The target was a polyketide cyclase from Streptomyces, possibly a single domain of the protein.

Target sequence: MSGSIAQGTSQTHGNAHILHFLVRLPKRMEDVWPAVATPEGLSGWCTAVGFLQPRLDGAVSLPELGSGRVTAWDVDRVAEYTLEGGGRLRFHLERDGDTASVLRFTREFRGEGENEAVWRTRFERLIEYLGRG

Starting nanobody (VHH), numbered sequentially along the chain like the target: QVQLVESGGGLVQPGGSLRLSCVASGFTISNDVMNWFRQAPGKEREFVAGVHFGSSNTYYADSVKGRFTVSRDDAKNTVYLQMNSLKPEDTGVYYCKRFSITTADSLWGQGTQVTVSS

In silico complex, binder last:
Amino acid sequence: MSGSIAQGTSQTHGNAHILHFLVRLPKRMEDVWPAVATPEGLSGWCTAVGFLQPRLDGAVSLPELGSGRVTAWDVDRVAEYTLEGGGRLRFHLERDGDTASVLRFTREFRGEGENEAVWRTRFERLIEYLGRG
Amino acid sequence: QVQLVESGGGLVQPGGSLRLSCVASGFTISNDVMNWFRQAPGKEREFVAGVHFGSSNTYYADSVKGRFTVSRDDAKNTVYLQMNSLKPEDTGVYYCKRFSITTADSLWGQGTQVTVSS
Repeated sequence: MSGSIAQGTSQTHGNAHILHFLVRLPKRMEDVWPAVATPEGLSGWCTAVGFLQPRLDGAVSLPELGSGRVTAWDVDRVAEYTLEGGGRLRFHLERDGDTASVLRFTREFRGEGENEAVWRTRFERLIEYLGRG
Repeated sequence: QVQLVESGGGLVQPGGSLRLSCVASGFTISNDVMNWFRQAPGKEREFVAGVHFGSSNTYYADSVKGRFTVSRDDAKNTVYLQMNSLKPEDTGVYYCKRFSITTADSLWGQGTQVTVSS
């Protein structure tokens, strides 16, 4: 079984945007966690990481997206990064049987430059990144 | 108090080079994330390049990879941006930004103008 993007939607209210993705992954949530919760993981598929303190209220810098704080941190389940002027990224992993997981992703931001297609490409890279092991 | 001051901008022909400096005063750059951004007229600021001083890791926007290099001089409390093979698309005001990992606060410089024109 390979990974797949099961759902991707977008909502816009003025200049504020919310993207939602549901990604089915052929790995347990504990094995996916490092991909969304470490500098090595995020920089391998998602975006450059300047710095990440992996704890609630830790500092985070994602230079292409913004800098701010970790606003949710539940190991193996939730990593949320809230960025001053750069919106929010939330990675929420759920168990799906013994060997798989579902990633619920939310991206909130203002302005232009990000869209559903950019994030769909990023999640295709995540699936490939996890396949390489 | 604390501030960042950029310098080294100017007018240069396509293919030329410039080196920008960002001097910090009022604090020592030690475990901060230091970034360069640029802004062309009518556009939003965009990330160019940066370095995390604690780890010395550097990172670059795709549009400048291979042409721009970030470096530092700790004794002078300074971050540099070496810009080679400049293109008209590189024109804009270049800003230095400090992100403190201790306070999660950002500090911006006032910028230095780079104009690439024949």

All structures and effects described here were predicted by computer and judged at the binding interface, and none was measured.

## Design 1: F99A

The starting nanobody served as the current lead, and the first mutation was F99A, in its CDR3 loop. Phe99 lay against four target residues, Ala59, Val60, Ser61 and Ser67, all on strands.

Predicted binding was reduced, and the model could not place the variant on the target with confidence. Alanine keeps only a methyl group where the phenyl ring had been, so it probably left this patch of small side chains uncovered.

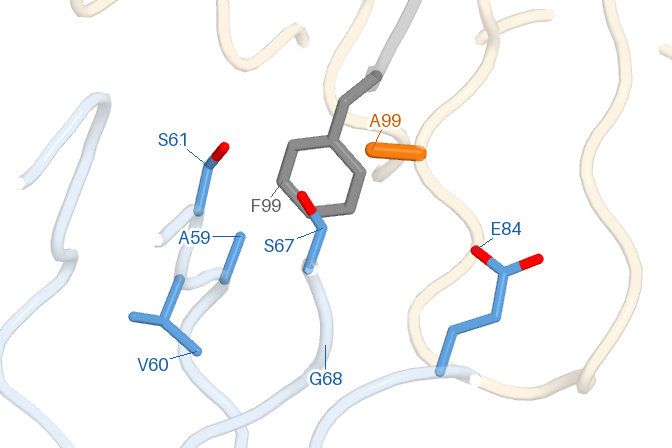
F99A near target Ala59, Val60, Ser61 and Ser67, with the old side chain in gray, the new one in orange and target residues in blue. The close-ups each come from a single predicted structure, whose polar contacts are dashed; some don't hold up in repeat predictions, and the text doesn't count them.

## Design 2: F99Y

F99Y added a hydroxyl to the same ring, which in the current lead covered target Ala59, Val60, Ser61 and Ser67.

This design ranked lower and yielded no reliable binding mode. Tyrosine is often a mild substitute for phenylalanine, but its hydroxyl needs both room and a hydrogen-bond partner. The site may have lacked one or the other, which suggested that being aromatic was not enough here.

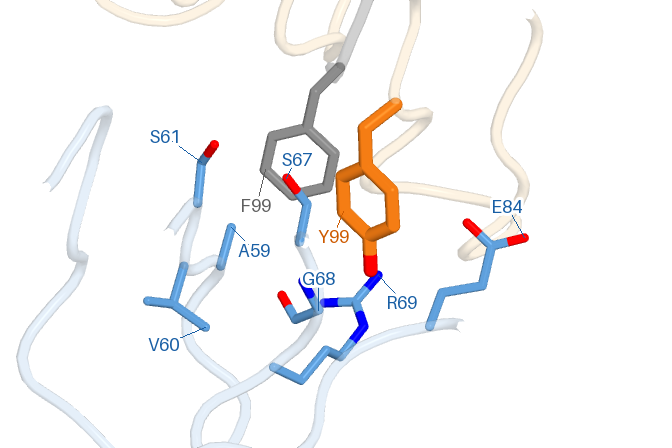
F99Y with target Ala59, Val60, Ser61, Ser67 and Gly68.

## Design 3: V33H

In CDR1, the nanobody's Val33 rested on target Phe51 and Ser61. V33H exchanged this small branched side chain for an imidazole ring.

The variant was predicted to bind worse than the current lead, and its position on the target was uncertain. Histidine is larger and more polar than valine, and may have been hard to accommodate in a close nonpolar contact with the target's ring.

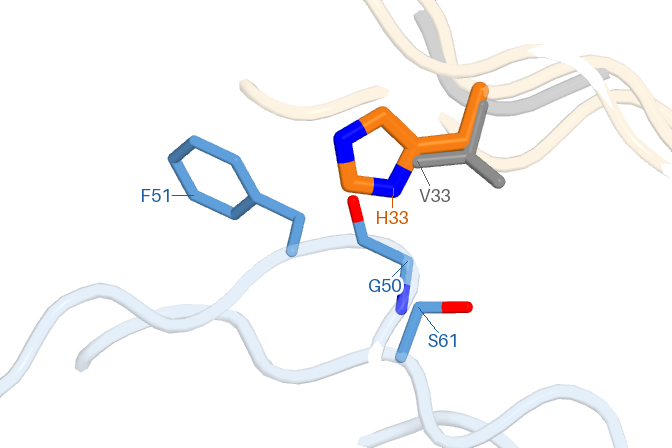
V33H laid onto the earlier design's pose, beside target Gly50, Phe51 and Ser61.

## Design 4: A104G

A104G removed the methyl group of Ala104, a CDR3 residue that packed against target Arg69.

The design scored below the current lead, with no dependable complex to inspect. Although arginine is charged at its tip, its carbon stem offers a surface for nonpolar packing. Glycine probably gave up that contact, and may also have made the loop more flexible.

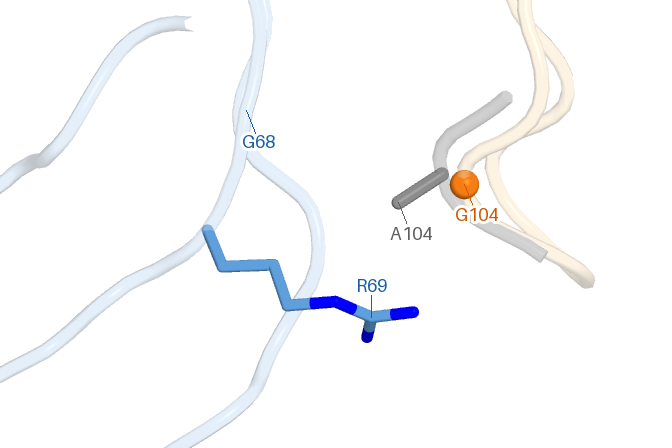
A104G placed on the earlier design's pose, with target Gly68 and Arg69.

## Design 5: T103G

The neighboring CDR3 residue, Thr103, formed a hydrogen bond to target Arg69 through its backbone. T103G took away its side chain.

By the model, this variant was less likely to bind, and it settled into no clear orientation. Glycine retains the backbone atoms needed for the bond, so the contact alone did not explain the loss. Threonine may have helped hold the loop in a shape that presented those atoms to the target.

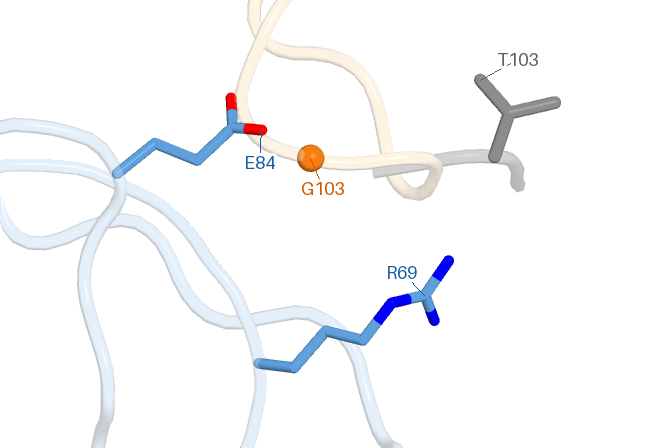
T103G superimposed on the earlier design's pose, near target Arg69 and Glu84.

## Design 6: K97R

Lys97, at the base of CDR3, only grazed target Ser67. K97R kept the positive charge but moved it onto a broader guanidinium group.

Predicted binding fell, and the model gave no trustworthy arrangement of the two proteins. Such a faint original contact did little to account for this. One possibility was that the bulkier group disturbed the foot of the loop.

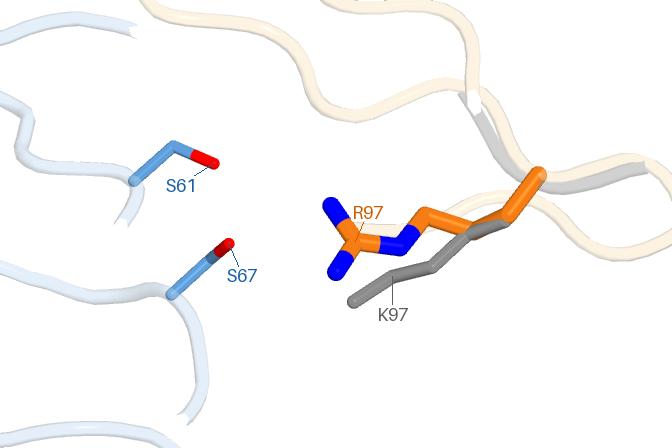
K97R overlaid on the earlier design's pose, with target Ser61 and Ser67.

## Design 7: Y59Q

In CDR2, the ring of Tyr59 lay against target Gly50 and Pro63. Y59Q replaced it with a flexible, polar amide.

The variant ranked lower than the current lead and could not be docked with any certainty. Glycine leaves the backbone exposed and proline presents a nonpolar ring, so both pair well with a flat aromatic face. Glutamine probably could not cover that surface.

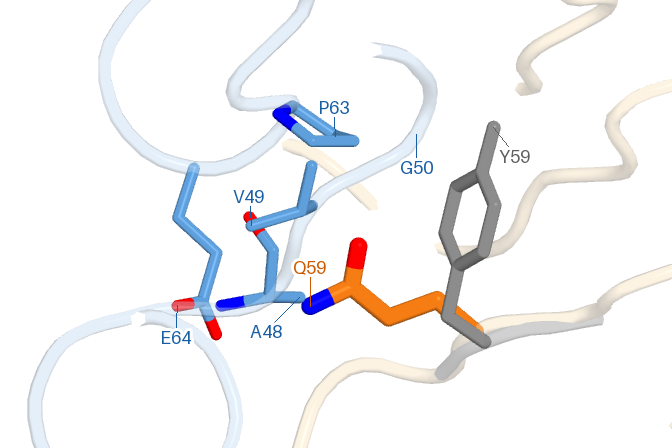
Y59Q laid onto the earlier design's pose, near target Val49, Gly50 and Pro63.

## Design 8: Y59W

Y59W put a larger aromatic group in place of the nanobody's Tyr59, over target Gly50 and Pro63.

Predicted binding was essentially unchanged. Trp59 kept both contacts and also reached target Val49, while elsewhere the nanobody's Lys97 gained a salt bridge to target Glu84. Taken with the glutamine result, this suggested that the position needed an aromatic face but had little use for a bigger one. Extra contacts did not amount to a better design, and the starting nanobody remained the current lead.

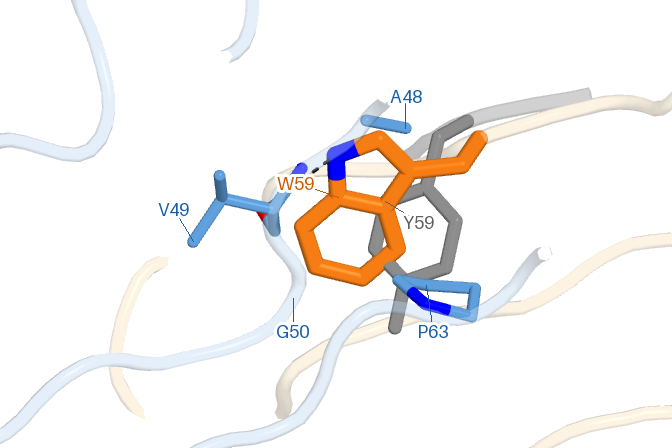
Y59W with target Ala48, Val49, Gly50 and Pro63.

## Design 9: T103I

T103I changed the CDR3 threonine whose backbone bonded to target Arg69. Isoleucine branches at the same carbon as threonine, but is larger and has no hydroxyl.

The design was predicted to bind worse, and its placement was unreliable. Since glycine had also lost ground here, neither removing the side chain nor making it larger and nonpolar seemed to suit the loop. Threonine's modest size or its hydroxyl may have mattered, though the contacts did not show how.

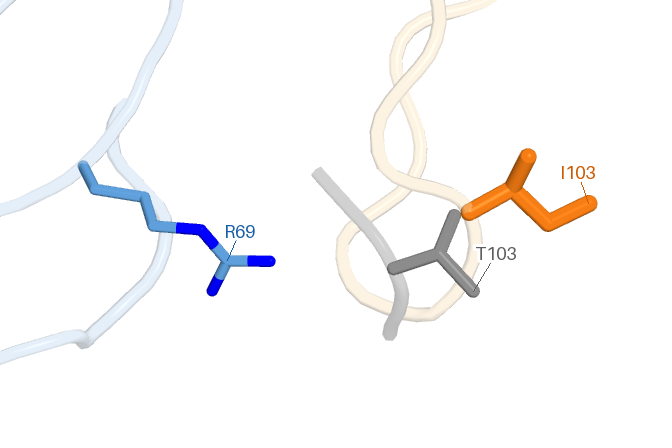
T103I placed on the earlier design's pose, beside target Arg69.

## Design 10: I101N

Ile101, in CDR3, packed against the ring of target Phe51. I101N substituted a polar side chain of roughly similar size.

This variant scored below the current lead, and no convincing complex emerged. Burying an amide against a phenyl ring costs it hydrogen bonds to water and offers little in return. The likely cause was therefore the loss of a hydrophobic partner for target Phe51.

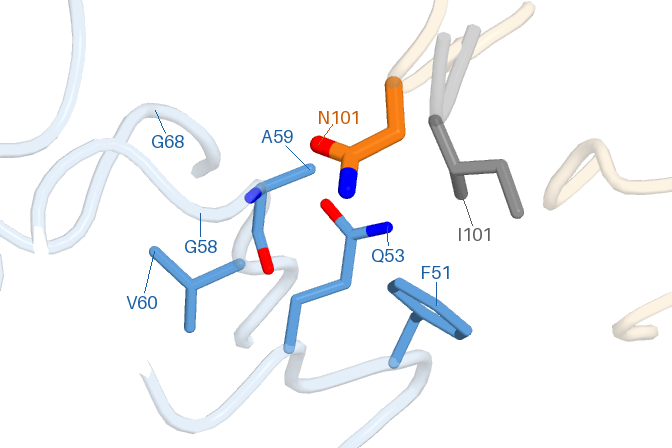
I101N superimposed on the earlier design's pose, with target Phe51, Ala59 and Val60.

## Design 11: A104V

A104V added two methyl groups to the CDR3 alanine that touched target Arg69.

Predicted binding improved greatly. Val104 still packed on target Arg69 and now reached Gly68 as well. The branched side chain probably filled space that alanine had left open, and it may have stiffened the loop too. The order at this position, glycine below alanine below valine, fitted either explanation. The A104V design became the current lead.

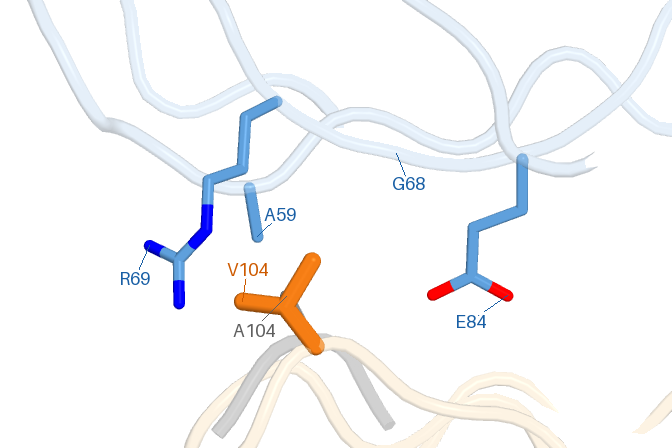
A104V with target Ala59, Gly68, Arg69 and Glu84.

## Design 12: F99R

In the current lead, which now carried Val104, the nanobody's Phe99 contacted target Gly68 in addition to Ala59, Val60, Ser61 and Ser67. F99R replaced its ring with a long, positively charged side chain.

The design ranked far lower, and the model was unsure where it sat. Arginine has bulk, but none of these five target residues could neutralize its charge. It probably made a poor substitute for a rigid nonpolar ring.

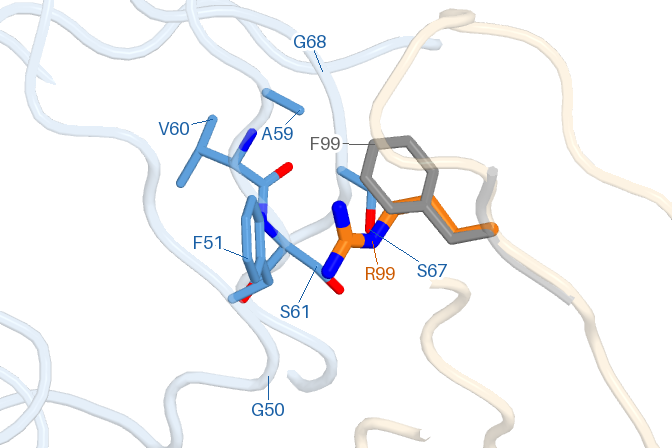
F99R overlaid on the earlier design's pose, among target Ala59, Val60, Ser61, Ser67 and Gly68.

## Design 13: I29L

Ile29, in CDR1, had no consistent contact with the target. I29L shifted the branch point of its side chain without changing its volume.

By the model, the variant was much less likely to bind than the current lead, and no well-defined complex was obtained. Interface contacts could not explain this. The residue at this position often points into the nanobody's core, so a change of shape may have displaced the loop that carries Val33.

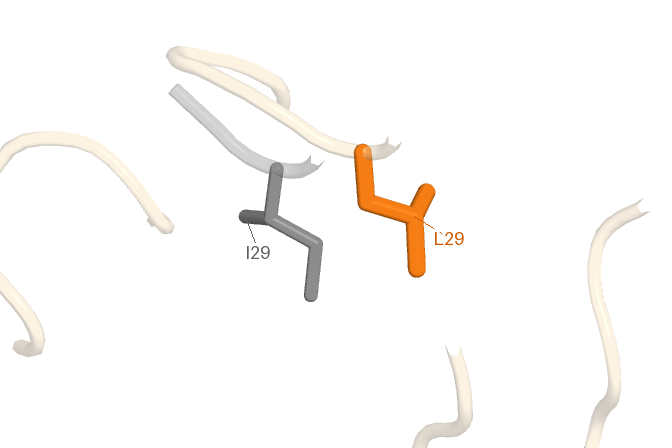
I29L, with no target residue close enough to be drawn.

## Design 14: F99D

F99D placed a short, negatively charged side chain where the nanobody's Phe99 covered target Ala59, Val60, Ser61, Ser67 and Gly68.

It scored far below the current lead. Asp99 hydrogen-bonded to target Ser61 and Ser67 and packed against them and Phe51, but no longer touched Ala59, Val60 or Gly68. Other contacts shifted too. The nanobody's Tyr59 gained packing on target Ala48 and a hydrogen bond to the backbone of Val49, and the backbone of its Ser106 bonded to target Glu84. Meanwhile, its Val33, Asn35 and His52 lost their contacts with target Ser61, Pro63 and Phe51, respectively.

The new hydrogen bonds apparently could not make up for the lost packing and the cost of burying a charge. All four replacements pointed to a specific preference for phenylalanine.

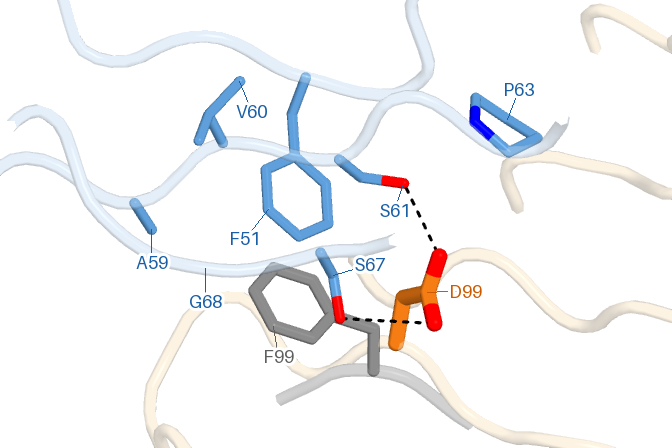
F99D with target Phe51, Ala59, Val60, Ser61, Ser67 and Gly68.

## Design 15: N31D

Asn31, in CDR1, made no lasting contact with the target. N31D turned its amide into a carboxylate of almost the same shape.

The variant was predicted to bind better than the current lead. Asp31 had no stable target contact either, so the gain had no direct explanation at the interface. An effect on loop conformation or on longer-range electrostatics was possible. N31D was carried forward alongside A104V in the current lead.

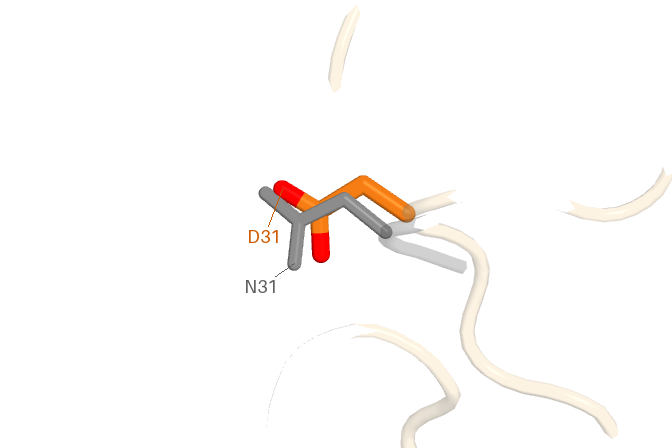
N31D, shown without target residues because none lies close enough.

## Design 16: H52N

His52, in CDR2, packed against target Phe51. H52N replaced its ring with a smaller amide.

Predicted binding was reduced. Asn52 formed a hydrogen bond to the backbone of target Gly50 but gave up the packing on Phe51. The nanobody's Val33 and Phe53 both gained contact with that ring, while Val33 lost touch with target Ser61. The ring-to-ring contact had probably been worth more than the new bond and the rearranged packing, and the mutation was not kept.

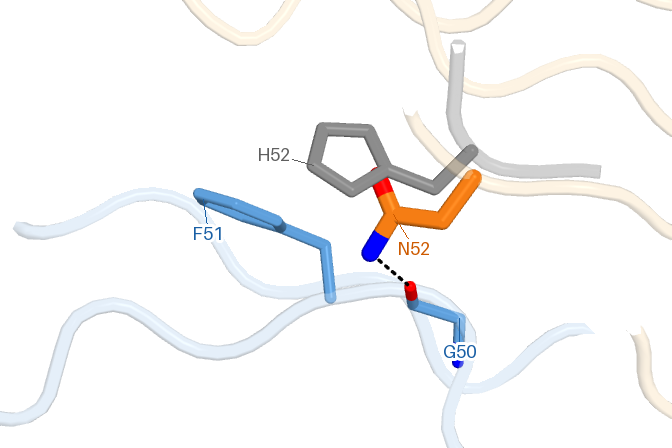
H52N beside target Gly50 and Phe51.

## The final design and the target's preferences

The best design overall was Design 15, carrying A104V and N31D. It ranked far higher than the starting nanobody, and its interface was predicted with confidence.

Final sequence: QVQLVESGGGLVQPGGSLRLSCVASGFTISDDVMNWFRQAPGKEREFVAGVHFGSSNTYYADSVKGRFTVSRDDAKNTVYLQMNSLKPEDTGVYYCKRFSITTVDSLWGQGTQVTVSS

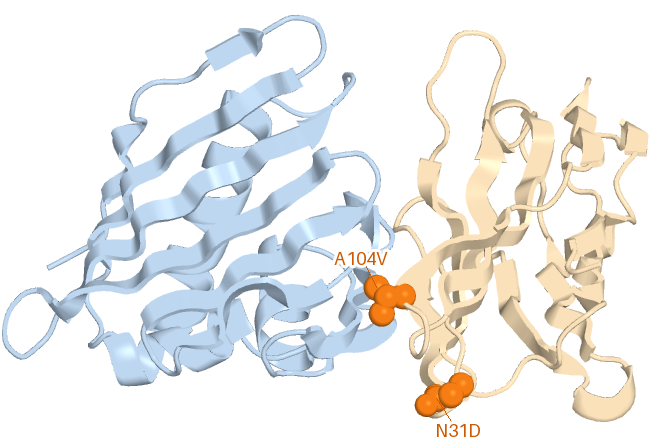
The whole final complex, with the target in pale blue, the nanobody in pale orange and the side chains changed by A104V and N31D as orange spheres.

The predictions favored close, largely nonpolar packing across the target's strands, led by CDR3. The nanobody's Phe99 covered target Ala59, Val60, Ser61, Ser67 and Gly68, and was preferred to every replacement tried. Position 104 did best with a compact, branched hydrophobic residue against target Gly68 and Arg69. Target Phe51 was best served by the hydrophobic Ile101 and the ring of His52. Nanobody position 33 favored a small nonpolar side chain, which finally lay on target Gly50 and Ser61. Position 59 favored an aromatic one, tyrosine or tryptophan, over target Val49 and Gly50.

Polar contacts accompanied this packing in the final model. The nanobody's Lys97 formed a salt bridge and its Ser106 a hydrogen bond with target Glu84, and its framework Glu44 bonded to the backbone of target Glu112. Its Asn35 packed on target Pro63, and its framework Phe47 on Pro63 and Glu64. Of these five nanobody residues, only Lys97 was varied, with lysine preferred to arginine.

The predictions argued against trading packing for hydrogen bonds, putting a charge at nanobody position 99, and introducing glycine at 103 or 104. They also favored keeping Thr103 and Ile29 and choosing aspartate at 31, a sign that residues can matter even when their side chains make no evident contact with the target.